# Antibody variants against a Pseudomonas immunity protein

The target is an immunity protein from Pseudomonas, possibly one domain of it: MNIIEEIIKNEPIVDVVSFFALFWPAMRIDSMYGRYRQETILKGELVDAYNSLFREGVLASDENGKTIKGPNWKPPAFVTEKRYKQN

The starting antibody Fv (heavy chain H: and light chain L:, each numbered sequentially; unprefixed residues are the target's): VH: EVQLVESGGGLVKPGGSLRLSCAASGFTSDDYESHWVRQAPGKGLEWVSSIREDGSYIYYADSVKGRFTISRDNSGNSLFLQMNSLRVEDTAVYYCARQNLILLELTGDSNAYNWGQGTLVTVSS VL: QSVLTQTPSASGTPGQRVTISCSGSRSDFGDRDIYWFQQFPGAAPQLLIYRDDDRPSGVPARFSGSKSDTSASLAISGLRSEDEAHYYCAAYDPNRSPLVFGGGTKVTVL

None of these binders was made or tested, so every structure and binding effect is a prediction.

1. The first variant is H:Y59F + L:Y50G. H:Y59, in CDR-H2, hydrogen bonds to K66, while the framework residue L:Y50 only grazes K85. Predicted binding is much weaker, and the starting design stays. Neither new residue holds a target contact, and L:N95 shifts from I68 to K66. Phenylalanine lacks the bonding hydroxyl and glycine removes a whole ring, but this pair alone cannot show which matters more.

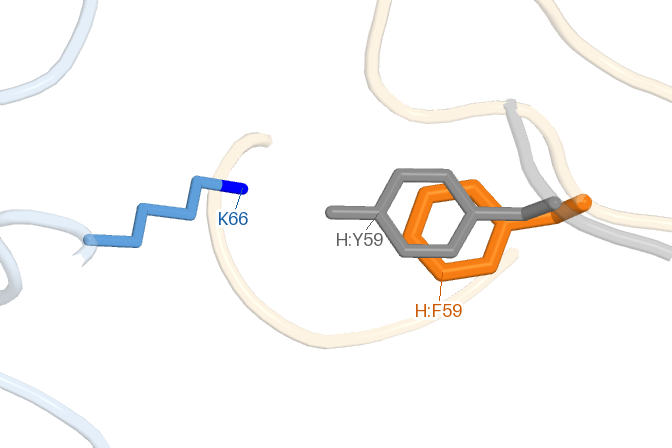
H:Y59F near K66, with the old side chain gray, the new one orange and the target's residues blue. Dashes in these pictures mark polar contacts in a single prediction; some don't hold up in repeat predictions, and the text doesn't count them.

2. H:L106R changes a CDR-H3 leucine that lies against I3, I7, F19 and F78 and shares a backbone hydrogen bond with K85. The calculation strongly disfavors it, so the leucine is kept. No reliable pose emerges for the variant. The likely trouble is a charge placed among hydrophobic helical side chains, which cannot replace the water it would shed.

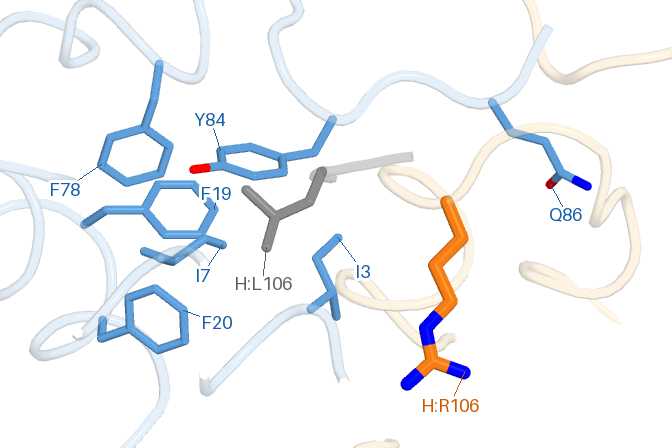
H:L106R laid onto the earlier design's pose, with I3, I7, F19, F20 and F78.

3. L:Y50L replaces just the tyrosine at the edge of K85. This variant is expected to be a weaker binder and is set aside. Leucine makes no lasting target contact, although H:L106 picks up F20 and L:D54 forms a salt bridge with K85. The contacts do not explain the loss; perhaps the tyrosine supports the neighboring loops.

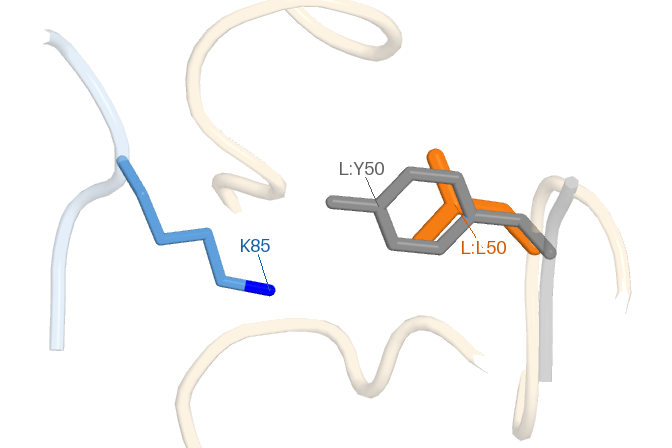
L:Y50L beside K85.

4. H:Y59V puts a small branched residue in place of the tyrosine bonded to K66. Predicted binding is about the same, and the starting design remains in use. Valine does not reach the target, and H:Y57 also loses its packing against K66. These contacts seem dispensable, which points to L:Y50G as the likelier problem in variant 1.

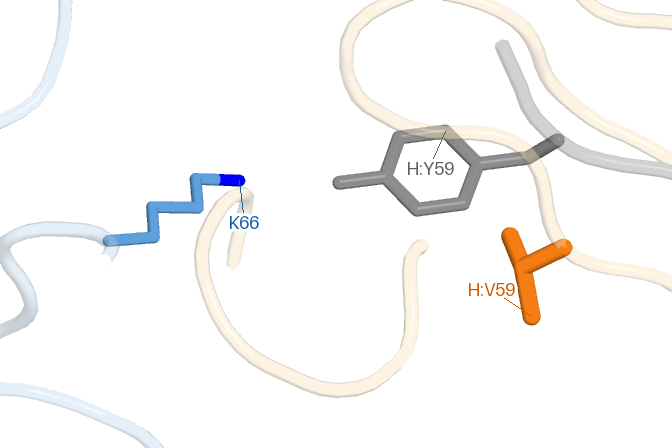
H:Y59V near K66.

5. With L:Y50S, the ring that brushes K85 gives way to a small polar side chain. The modelled interaction gets weaker, so tyrosine stays. Serine has no stable contact with the target. Since neither leucine nor serine stands in for it, the tyrosine's particular shape probably matters more than its light touch on K85 suggests.

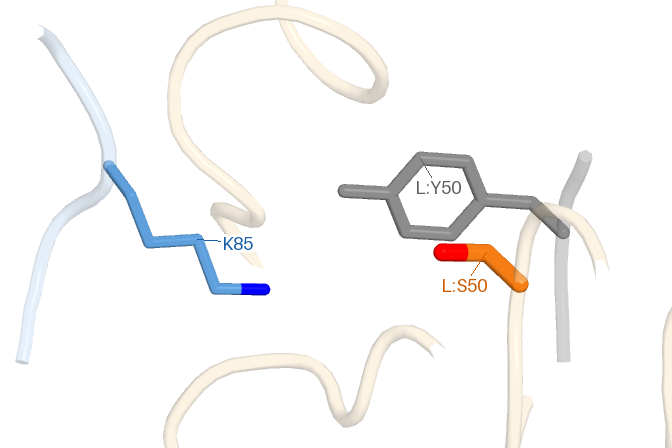
L:Y50S beside K85.

6. Next comes H:E105Y + L:P94I. H:E105, in CDR-H3, rests against F19, and L:P94, in CDR-L3, has no persistent target contact. The pair is computed to be favorable and becomes the best design so far. H:Y105 keeps the contact with F19, and L:I94 now packs against F23. An aromatic ring plausibly suits F19 better than a carboxylate, and isoleucine covers more hydrophobic surface, though their contributions cannot be separated.

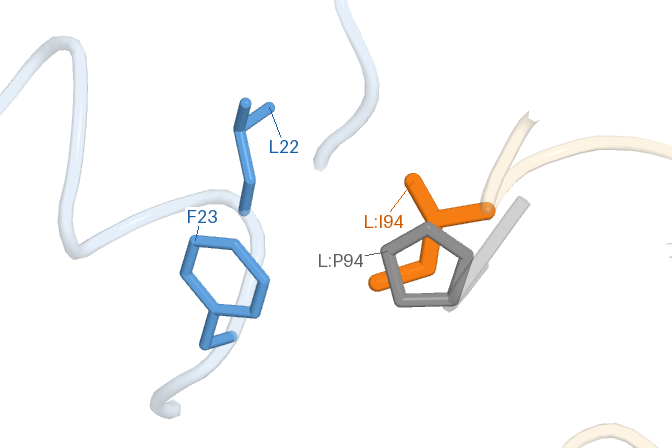
L:P94I with L22 and F23.

7. H:E53P alters a CDR-H2 glutamate that has no steady hold on the target. The calculation shows no real preference, and the substitution is not carried forward. Proline makes no contact either, and H:D31 loses its hydrogen bond to W24. The loop appears to tolerate a more constrained backbone here without profiting from it.

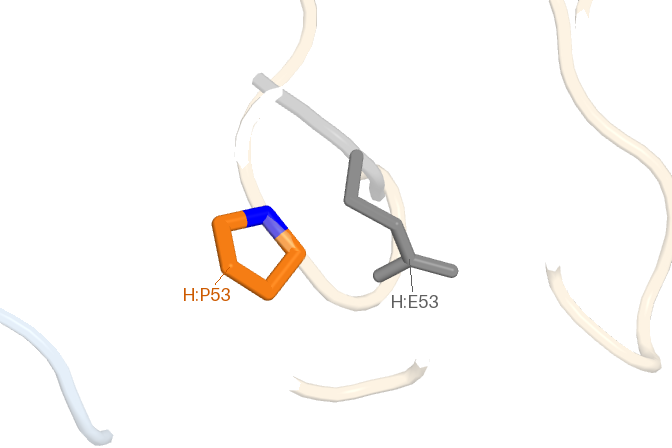
H:E53P, with no target residue close enough to be drawn.

8. In H:D109E + L:L99F, the CDR-H3 aspartate packs against Q86, while the CDR-L3 leucine does not engage the target. Predicted binding is essentially unchanged, leaving variant 6 as the best design so far. The longer glutamate only skims Q86, and phenylalanine finds no partner on the target. Close packing between this position and Q86 may count for little.

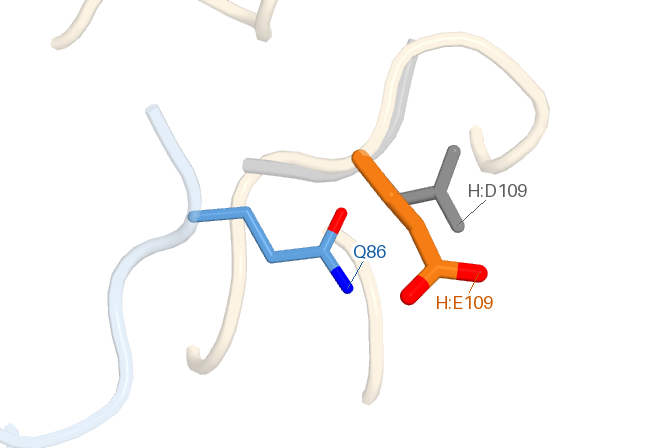
H:D109E beside Q86.

9. H:L106W + L:S57Q changes the leucine now touching I3, I7, F19, F20 and F78, along with a CDR-L2 serine that grazes Q86 and N87. The variant is expected to be a far weaker binder and is dropped. Tryptophan keeps I3, I7 and F78 but trades F19 and F20 for V79 and Y84, and its backbone bond moves from K85 to Q86. L:Q57 makes no steady contact. The backbone bonds from H:T107 to Q86 and L:R55 to K85 disappear, while the light chain gains polar contacts with K82 and K85. The large ring probably pushes CDR-H3 out of register, though L:S57Q may contribute.

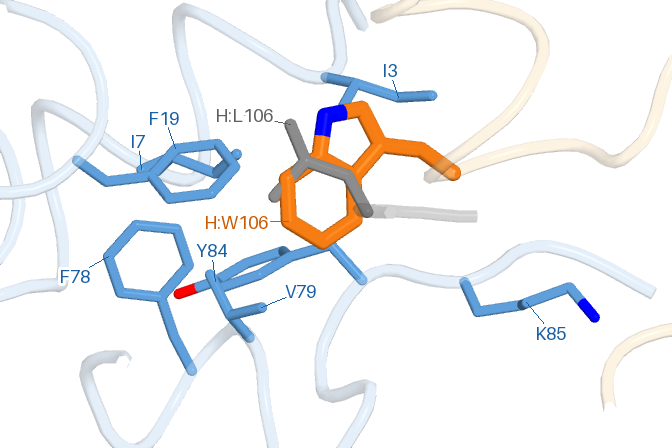
H:L106W among I3, I7, F19, F78, V79, Y84 and K85.

10. This variant combines H:Q99I + H:D109S + L:D54T. H:Q99, in CDR-H3, has no regular target contact, H:D109 packs against Q86, and L:D54, in CDR-L2, forms a salt bridge with K82. Predicted binding is stronger, and all three substitutions are carried forward. H:I99 still does not engage the target, H:S109 just brushes Q86, and L:T54 lies against K82 and K85. L:S57 gains a hydrogen bond to the Q86 backbone, while K69 gains a salt bridge from L:D93 and packing from L:I94. Packing along the lysines may compensate for the lost K82 salt bridge, but no single substitution can be credited.

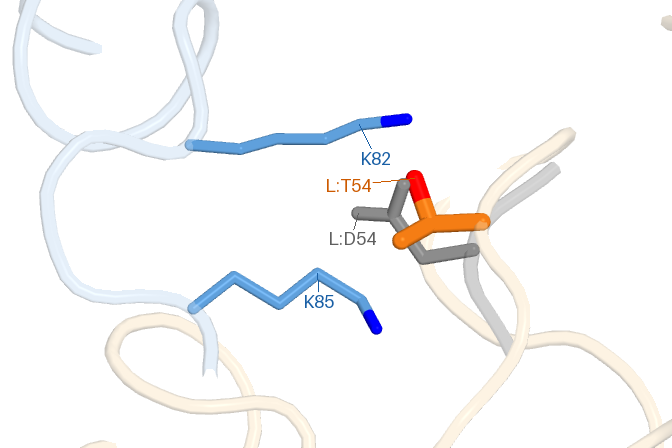
L:D54T with K82 and K85.

11. H:I102V + H:L106D + L:R51Y involves both chains. H:I102, in CDR-H3, contacts F19, F20, F23 and W24; H:L106 sits against I7, F19, F20 and F78; and L:R51, in CDR-L2, packs against V79. The combination is computed to be highly unfavorable and is discarded. It yields no dependable pose from which to read contacts. By analogy with H:L106R, a charge in the hydrophobic patch is the main suspect, though the other substitutions may add to the loss.

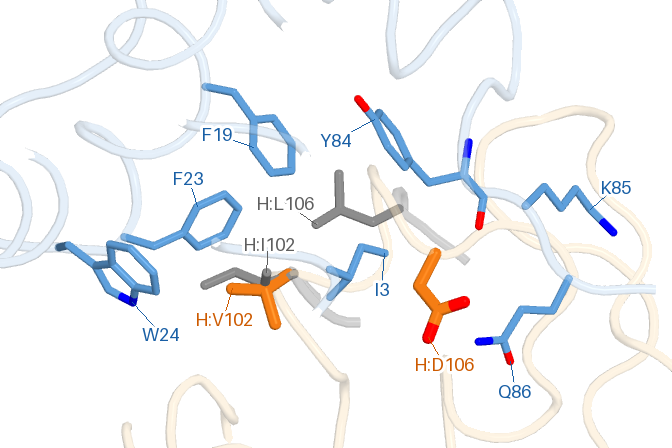
H:L106D + H:I102V laid onto the earlier design's pose, with I3, F19, F23, W24, Y84, K85 and Q86.

12. In H:G108S + L:D31E + L:R51I, the CDR-H3 glycine lightly touches K85, the CDR-L1 aspartate lightly touches K69, and the arginine leans on V79. The modelled interaction gets much weaker, so variant 10 remains the best design so far. H:S108 packs against K85, but L:E31 and L:I51 hold no target contacts. K85 also loses its packing with L:T54 and its bond to the L:R55 backbone. Serine may crowd K85, or isoleucine may be too short to reach V79; the variant does not distinguish these.

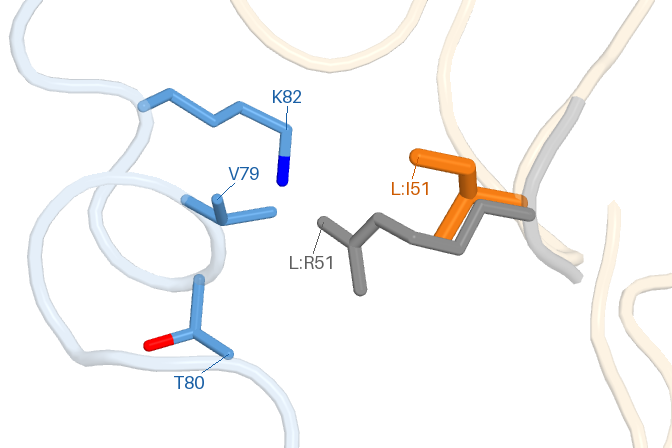
L:R51I near V79, T80 and K82.

13. L:P98S replaces a CDR-L3 proline that makes no sustained contact with the target. It is favored by the calculation and becomes the best design so far. Serine does not engage the target either, and both L:D93 and L:I94 lose their contacts with K69. The contacts do not account for the gain, which might come from a freer loop backbone.

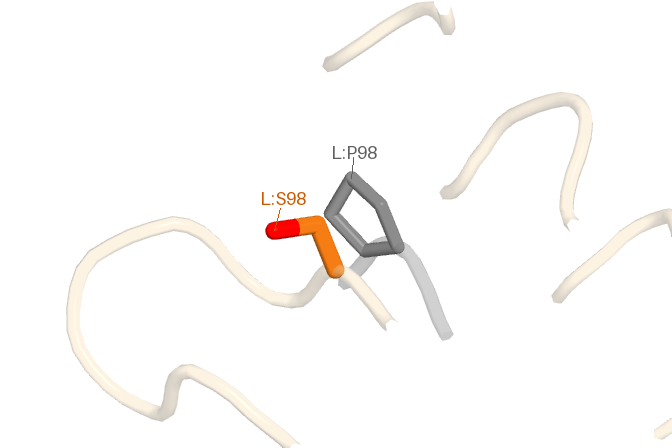
L:P98S, with no target residue near enough to be drawn.

14. H:D31N + L:Y50W changes a CDR-H1 aspartate that packs against and hydrogen bonds to W24 and forms a salt bridge with R28, together with the tyrosine bordering K85. Predicted binding is far weaker, and neither substitution is kept. Asparagine hydrogen bonds to W24 and R28 but cannot pair charges, and tryptophan has no steady target contact. H:R52 and H:Y105 gain contacts with F23, while L:R51 leaves V79 and both L:T54 and L:R55 let go of K85. The lost salt bridge and a displaced CDR-L2 could each be responsible.

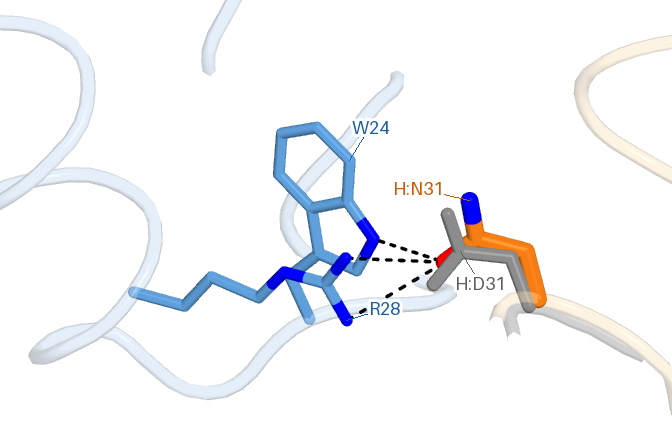
H:D31N with W24 and R28.

15. L:S97D places an acid on a CDR-L3 serine position at the fringe of K66. Predicted binding hardly moves, so the serine stays. Aspartate forms a salt bridge with K66, H:R52 bonds to the F23 backbone, and L:I94 reaches L22, but H:I102 loses F19 and L:N95 loses its packing on K69. These changes may cancel, and a salt bridge often barely repays the cost of shedding water.

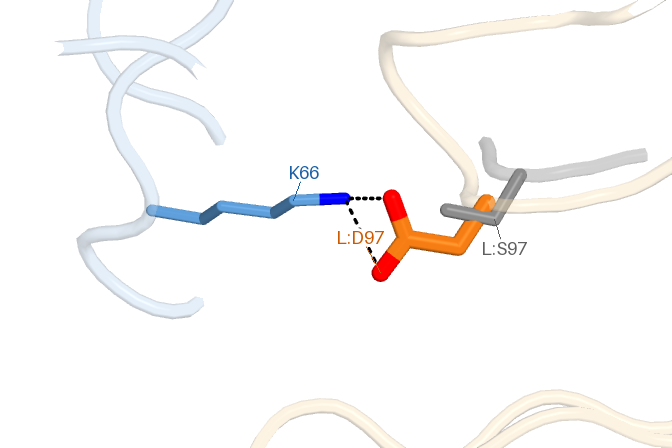
L:S97D beside K66.

16. H:R52M replaces a CDR-H2 arginine that hydrogen bonds to the L22 backbone and sits close to the like charge of K66. The variant is strongly disfavored by the calculation and is not adopted. Methionine only grazes K66, and both the bond from H:D31 to W24 and the packing of H:I102 on F19 are lost. Arginine's hold on the target backbone probably outweighs any repulsion from the lysine.

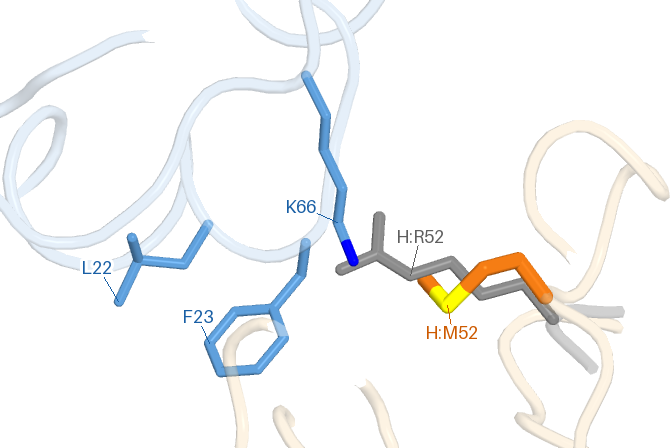
H:R52M with L22, F23 and K66.

The best design overall is variant 13, which carries H:Q99I + H:E105Y + H:D109S + L:D54T + L:P94I + L:P98S. Its interface is modelled with confidence, and it is expected to be a much stronger binder than the starting design.

Its sequence is: VH: EVQLVESGGGLVKPGGSLRLSCAASGFTSDDYESHWVRQAPGKGLEWVSSIREDGSYIYYADSVKGRFTISRDNSGNSLFLQMNSLRVEDTAVYYCARINLILLYLTGSSNAYNWGQGTLVTVSS VL: QSVLTQTPSASGTPGQRVTISCSGSRSDFGDRDIYWFQQFPGAAPQLLIYRDDTRPSGVPARFSGSKSDTSASLAISGLRSEDEAHYYCAAYDINRSSLVFGGGTKVTVL

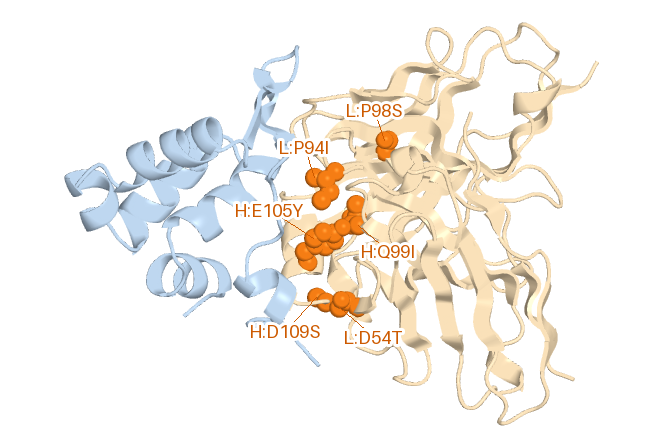
The whole final complex, with the target pale blue, the binder pale orange and the side chains that differ from the start as orange spheres.

Against this target, the predictions favor hydrophobic side chains over the patch formed by I7, F19, F20, F23, W24 and F78. H:L106 and H:I102 carry much of that interface, with H:L101, H:Y105 and L:I94 alongside. Leucine suits H:106, where every variant with a charge or a larger ring is strongly disfavored.

Around the patch, the predictions favor keeping arginine at H:52 for the L22 backbone and tyrosine at L:50, which no tested replacement matches. The backbone bonds from H:L106, H:T107 and L:R55 to K85 and Q86 also look worth preserving. An acid at H:31 facing R28 and a long arginine at L:51 against V79 are the safer choices, although both were changed only in combinations.

Pairing charges with the target's lysines looks less important: a new salt bridge to K66 brings no predicted gain, and the best design has a neutral threonine at L:54 against K82 and K85. Away from direct contact, the calculation prefers serine to proline at L:98.